The target is a bacterial ligand-binding SRPBCC domain-containing protein: MKRKTVIKTSFFPASKEIIFSHLKELKTLQYVAAPMATFSPLTGAENIVWQKNHDFVFRFKLFGFLPFGVHKIHVVEFDETTYEIYTNETNTHVKVWNHRIILKSTEGGRTQYTDQVEIYAGWKTPFVYLWAEYFYEHRQKRWITLLQHSTKQEV

The starting design is an 86-residue minibinder: SSPRERRTFARAYSQLARFFALYERQQRRFSSQISNIRSNSGGSGSSEVRREIRELRREMRQFKQEMRRAVRILFELFEELEEQED

Backbone model:
Amino acid sequence: MKRKTVIKTSFFPASKEIIFSHLKELKTLQYVAAPMATFSPLTGAENIVWQKNHDFVFRFKLFGFLPFGVHKIHVVEFDETTYEIYTNETNTHVKVWNHRIILKSTEGGRTQYTDQVEIYAGWKTPFVYLWAEYFYEHRQKRWITLLQHSTKQEV
Amino acid sequence: SSPRERRTFARAYSQLARFFALYERQQRRFSSQISNIRSNSGGSGSSEVRREIRELRREMRQFKQEMRRAVRILFELFEELEEQED
Repeated sequence: MKRKTVIKTSFFPASKEIIFSHLKELKTLQYVAAPMATFSPLTGAENIVWQKNHDFVFRFKLFGFLPFGVHKIHVVEFDETTYEIYTNETNTHVKVWNHRIILKSTEGGRTQYTDQVEIYAGWKTPFVYLWAEYFYEHRQKRWITLLQHSTKQEV
Repeated sequence: SSPRERRTFARAYSQLARFFALYERQQRRFSSQISNIRSNSGGSGSSEVRREIRELRREMRQFKQEMRRAVRILFELFEELEEQED
């Protein structure tokens, strides 16, 4: 059975330095995923420091009310010098979820932000792929909203 | 896979696609309605604003019920597919 790859790209109204500073924070993941997906650390921790070769485990809900098991994020790359983030993720229903975030500076202090996601879930793969197509589009729209408020609040 | 399995798969896929299209459309409608309420609330105490808030709340409850029904149908189809895989 084949893996499927979702690729979504948007141009964000912020530098990659600002975007990466947001990526460090768990609340960023929670904000951009909501309400389509909700992540709560299994440990109950309020803070997470993303670290290469570490696992982070979450209680996962769809659309704010549908419990969907446990989601594990294994951090393969989280590099502030290259601005690349790469994770191997799994949950009860998805065997492969390899997520790469690519940041490329563009003119006017903007950033080309790409989510590249490789997916495998057996016979469920077409369904997970369809959800991911909507999810990463949603997520990038939430990012733009987040960044617009952040830049407007700075004096 | 059997003809029945292919039909169930196609129903599940169509149901999921329709659900996401409906979800995205409704989110845009809610955003627009909230923006309109904010624009109108500068004239505080307006019966128009109160009516708009009541309508928004009613639409949100109806949409939540529609989502729950759609998810239930989708899970029933997924359960049928899992039984066929076992």

The site is largely hydrophobic. On the target, a helical stretch supplies Pro126, Phe127, Leu130, Trp131 and Tyr134, a strand adds Phe65 and Leu66, and loops bring in Met36, Phe63 and Trp123. The binder's first helix lies against the helical stretch, Met36 and Phe63, while its second runs from the strand toward Trp123. All structures and outcomes here are computed rather than measured, so real binding may differ.

The first mutant is F78L, in the binder's second helix, where Phe78 rests against the target's Trp123 and Phe127. Predicted binding deteriorates versus the starting design. Leucine reaches the same partners, though the binder's Phe20 loses touch with the target's Phe63. A broad ring probably fits these aromatic neighbours better, and Phe78 stays.

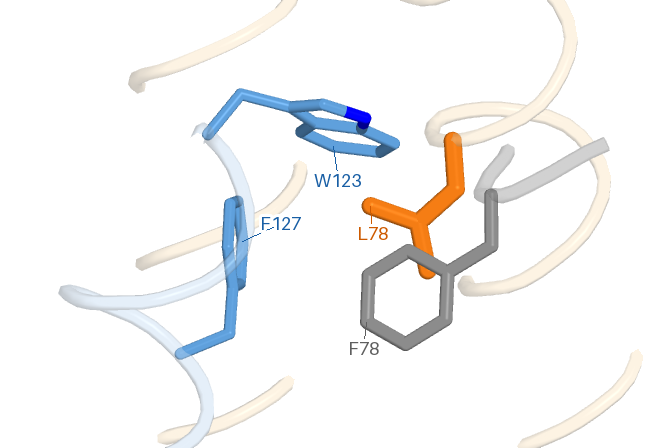
F78L beside the target's Trp123 and Phe127, with the old side chain in gray, the new one in orange and target residues in blue. Throughout, dashed lines are the polar contacts of just the one model drawn; the text follows the consensus of the predictions, so the two can differ.

E85H changes a glutamate at the end of the second helix that touches the target's Trp123. This mutant should bind more tightly than the starting design. Histidine meets the same tryptophan, and its ring may suit an indole better than a negatively charged carboxylate does. E85H is carried forward.

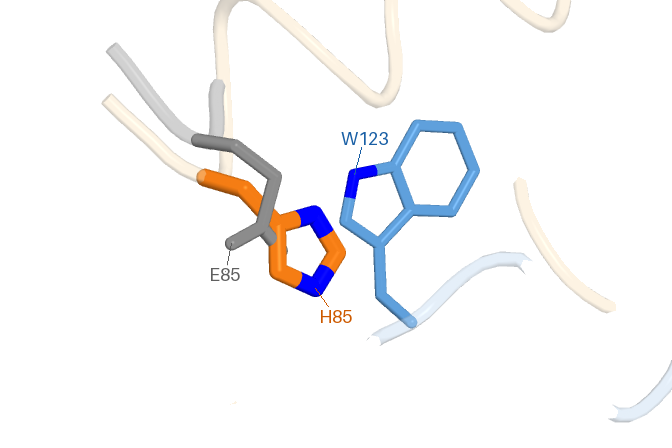
E85H next to the target's Trp123.

R68H replaces a second-helix arginine that leans on the target's Phe65. Relative to the best design so far, it makes an equivalent binder in the prediction. Histidine keeps the contact, suggesting that either side chain offers the ring enough surface. With nothing gained, Arg68 remains.

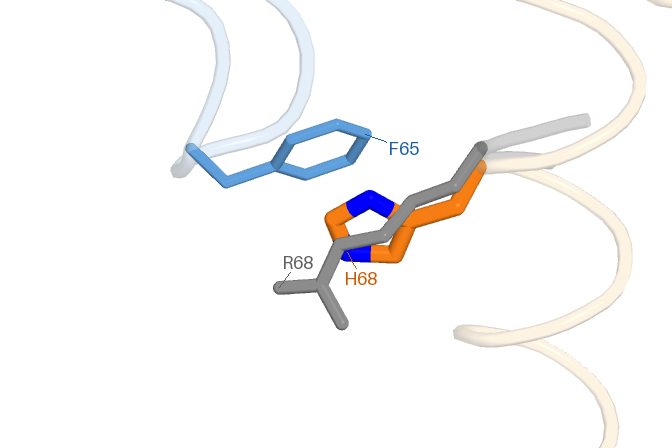
R68H with the target's Phe65.

F20K alters the first helix, where Phe20 nestles among the target's Phe63, Leu130, Trp131 and Tyr134. Introducing it sharply lowers predicted affinity. The model can no longer place the binder reliably, so there are no new contacts to read. Burying a charge in such a hydrophobic patch is the likely cost, and the substitution is dropped.

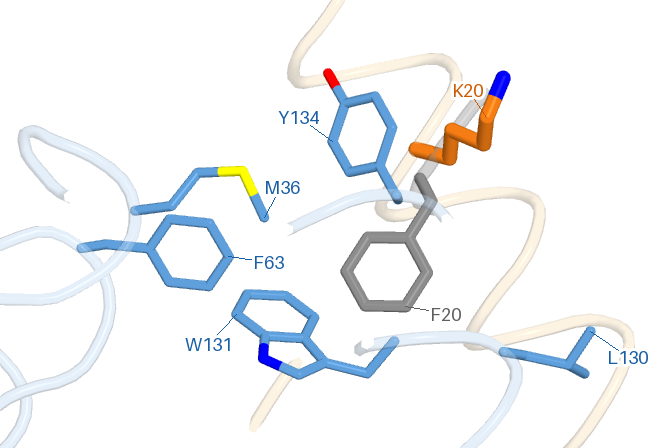
F20K among the target's Met36, Phe63, Leu130, Trp131 and Tyr134.

L22E swaps a first-helix leucine that has no consistent contact with the target. The model says it strengthens the interface. Glutamate finds no regular partner there either, so the contacts do not explain the gain, although a polar side chain may suit this part of the binder's own surface. L22E joins E85H in the best design so far.

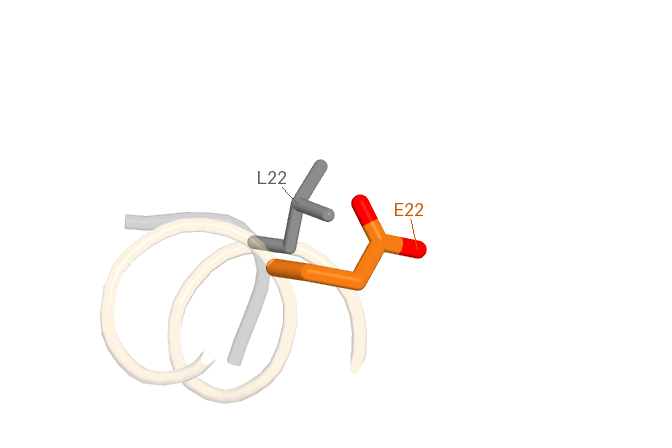
L22E, with no target residue near enough to draw.

F20I returns to the binder phenylalanine surrounded by the target's Phe63, Leu130, Trp131 and Tyr134. Computed binding holds steady versus the best design so far. Isoleucine keeps Leu130, Trp131 and Tyr134, but both it and the binder's Met67 fall out of contact with Phe63. An aliphatic side chain can apparently stand in for the ring, but the substitution is not adopted.

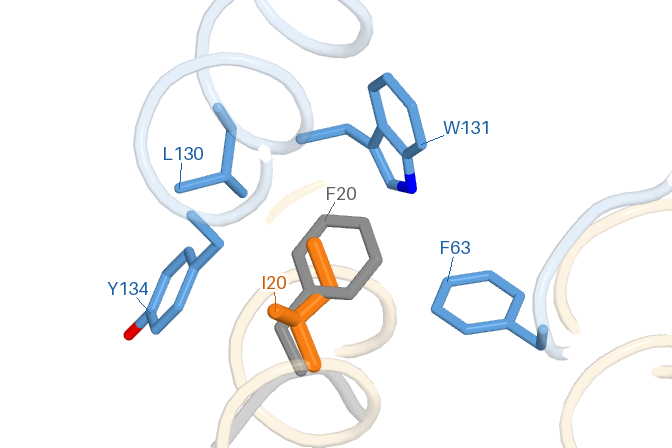
F20I with the target's Phe63, Leu130, Trp131 and Tyr134.

E52Q removes the charge from a second-helix glutamate that does not engage the target. The mutant should bind about as well as the best design so far. Glutamine also stays clear of the interface, which probably explains the indifference, and Glu52 is retained.

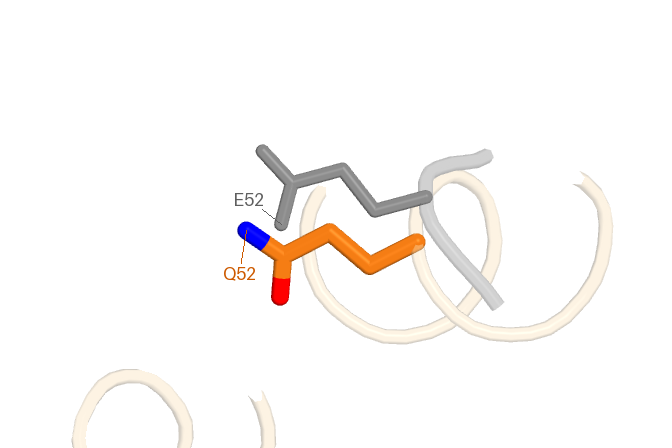
E52Q, with no target residue within drawing range.

Y23A shortens a first-helix tyrosine that lies against the target's Met36 and Phe63. Relative to the best design so far, the result is predicted to be a far poorer binder. Alanine has no lasting target contact, and the binder's Met67 parts from the target's Phe63 and Phe65. The binder's Phe20 picks up Met36, but that seems a poor replacement for a large ring covering these loops. Tyr23 stays.

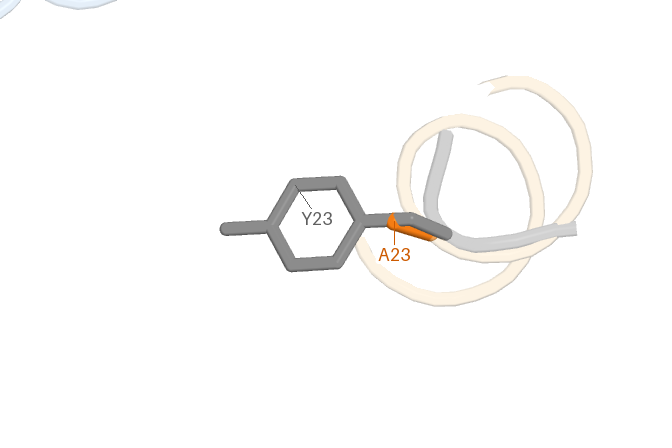
Y23A, with the old binder laid onto the new pose and no target residue close enough to draw.

F19M, one turn earlier on that helix, replaces a phenylalanine touching the target's Phe63. Introducing it lowers the expected affinity. Methionine still reaches Phe63, and the binder's Phe75 gains a contact with the target's Phe68. The loss may come from trading a rigid aromatic pairing for a flexible chain, so Phe19 is kept.

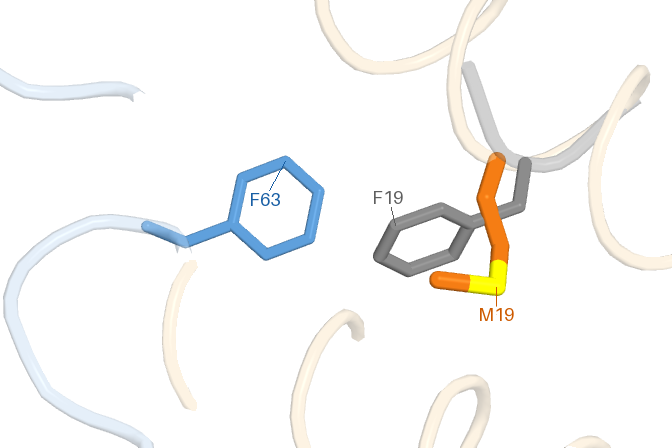
F19M beside the target's Phe63.

Y23V puts a branched hydrophobic residue in place of the tyrosine that covers the target's Met36 and Phe63. The model says this weakens the interface. Valine makes no dependable target contact, and the binder's Glu24, Met67 and Val71 lose the target's Tyr134, Phe65 and Leu66, respectively. Like alanine, valine appears too short to reach the loops, and it too is discarded.

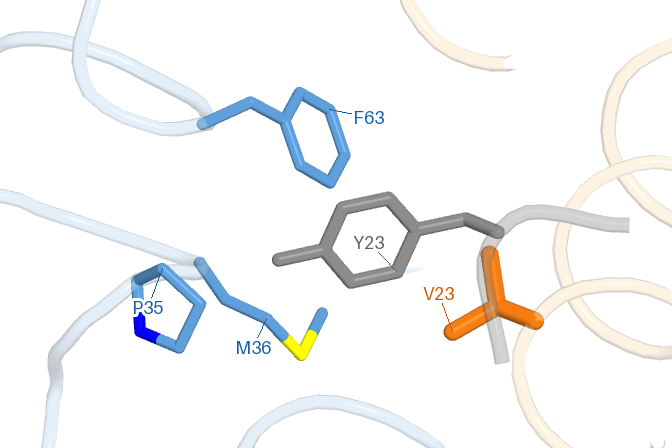
Y23V with the target's Pro35, Met36 and Phe63.

F9L sits early in the first helix, where Phe9 presses against the target's Pro126 and Phe127. Predicted binding deteriorates severely versus the best design so far. No trustworthy arrangement of the complex emerges. Flat aromatic faces stack well on proline and against other rings, which may be why hydrophobicity alone falls short here. Phe9 remains.

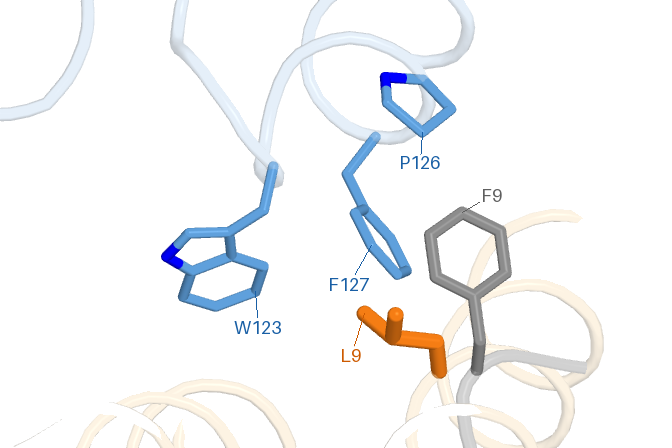
F9L near the target's Trp123, Pro126 and Phe127.

F20L makes the same chemical swap at the binder position that contacts the target's Phe63, Leu130, Trp131 and Tyr134. This mutant should bind more tightly than the best design so far. Leucine keeps all of those partners, although the binder's Met67 loses Phe63. Its shape may fit the hollow better than a rigid ring, while preserving the reach to Phe63 that isoleucine lacks and avoiding lysine's charge. F20L is carried forward with L22E and E85H.

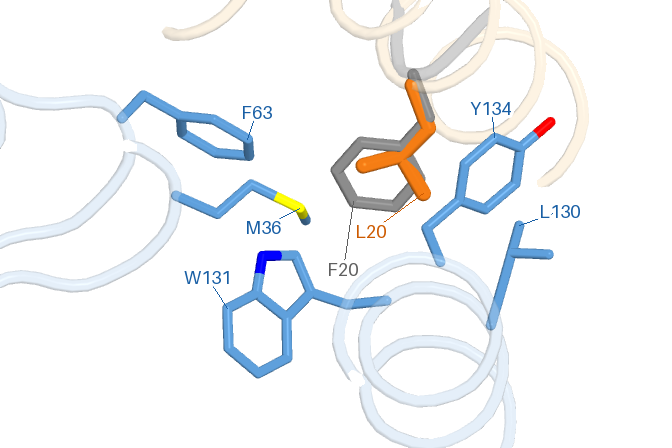
F20L among the target's Met36, Phe63, Leu130, Trp131 and Tyr134.

R29I replaces an arginine farther along the first helix, with no regular partner on the target. Relative to the best design so far, the modelled binder is equivalent. Isoleucine finds no partner either, so its hydrophobic surface presumably goes unused. Arg29 stays.

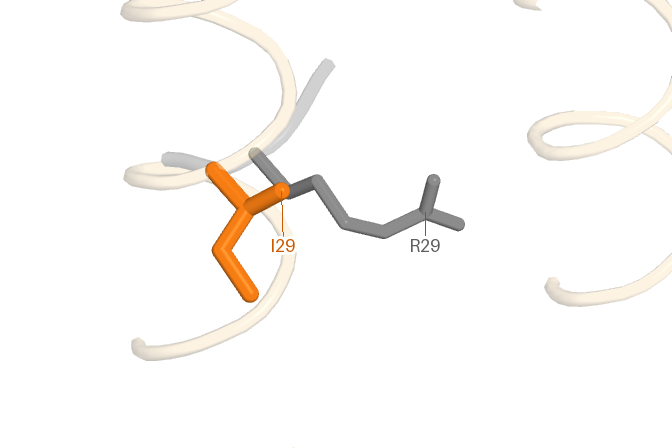
R29I, with no target residue close enough to show.

E59S changes a second-helix glutamate lying outside the interface. Introducing it leaves predicted affinity about where it was. Serine likewise makes no sustained contact, suggesting that the target is insensitive to charge and length here. The substitution is not kept.

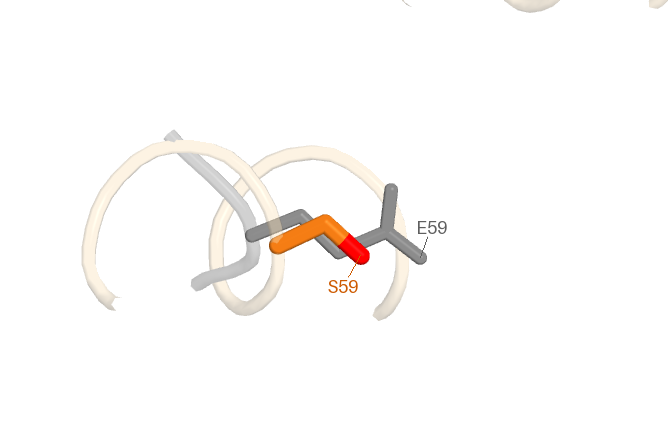
E59S, with the target too distant to draw.

K64A trims a second-helix lysine that, in the best design so far, lies against the target's Phe65. The model says this greatly weakens the interface, and it cannot settle on a convincing bound position. Lysine has a long hydrocarbon stem that can cover an aromatic ring, and alanine probably removes that support, though the lost charge could also matter. Lys64 is retained.

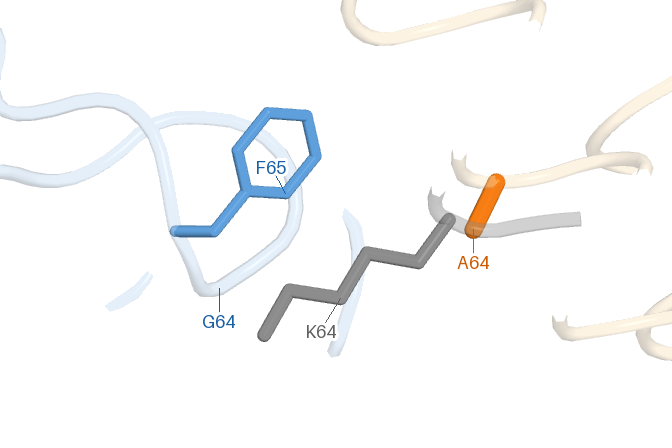
K64A next to the target's Gly64 and Phe65.

V71A shrinks a second-helix valine that touches the target's Leu66. Computed binding holds steady versus the best design so far. Alanine gives up that contact, while the binder's Leu20 loses the target's Phe63 and its Phe78 loses Trp123. The contacts do not explain why these losses cost so little. Without an improvement, Val71 stays.

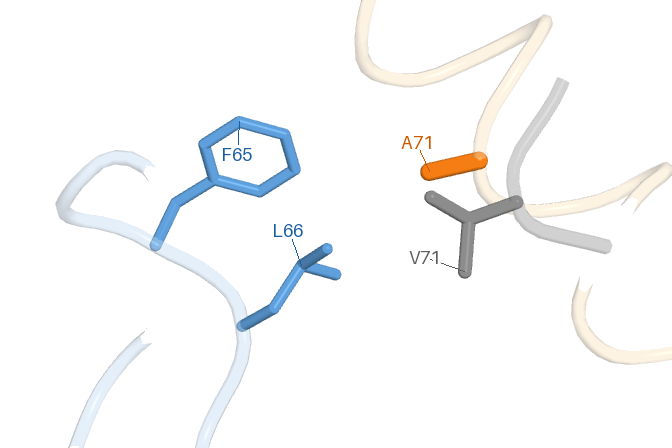
V71A with the target's Phe65 and Leu66.

E55D shortens a second-helix glutamate that has no persistent target contact. The mutant should bind about as well as the best design so far. Aspartate preserves the charge and remains out of the interface, so the target probably sees little difference. Glu55 is kept.

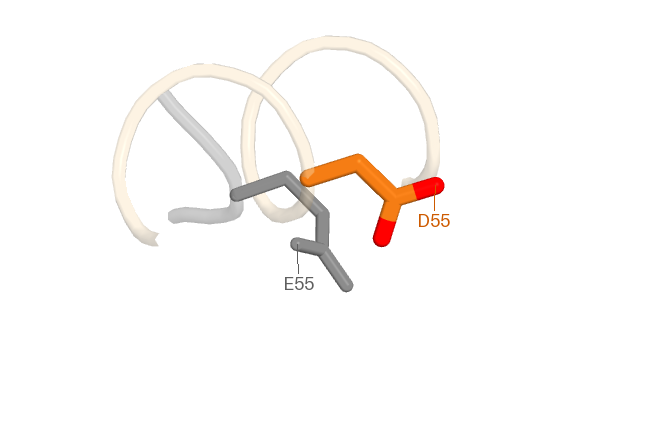
E55D, with no target residue near enough to appear.

The best design overall combines F20L, L22E and E85H, and is predicted to bind far better than the start: SSPRERRTFARAYSQLARFLAEYERQQRRFSSQISNIRSNSGGSGSSEVRREIRELRREMRQFKQEMRRAVRILFELFEELEEQHD

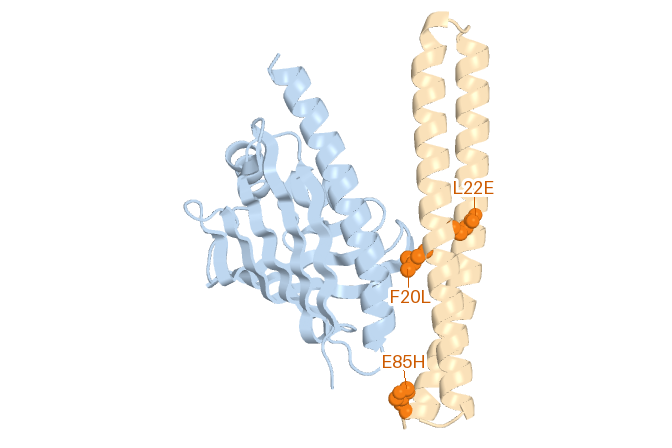
The whole final complex, with the target in pale blue, the binder in pale orange and the side chains that differ from the start as orange spheres.

The predictions favor a binder that covers this target's hydrophobic surface with closely matched side chains. On the first helix, that means aromatic rings at position 9, against the target's Pro126 and Phe127, at position 19, against Phe63, and at position 23, against Met36 and Phe63. Position 20 calls for an uncharged hydrophobic residue facing the target's Leu130, Trp131 and Tyr134, with leucine the best of those tried. The binder's Ala12, Tyr13 and Leu16 also line the interface, and its Glu24 forms a modelled salt bridge with the target's Lys141, but their importance is untested.

On the second helix, the predictions favor a long side chain such as lysine at position 64 beside the target's Phe65, phenylalanine at 78 against Trp123 and Phe127, and histidine over glutamate at 85 next to Trp123. Binder positions 68 and 71 tolerate histidine and alanine, respectively. Away from the interface, glutamate at 22 is favored for reasons that remain unclear, while the substitutions at 29, 52, 55 and 59 make little difference. The changes to avoid, according to the model, are burying a charge at 20, shortening the side chain at 23 or 64, and exchanging the rings at 9, 19 or 78 for non-aromatic side chains.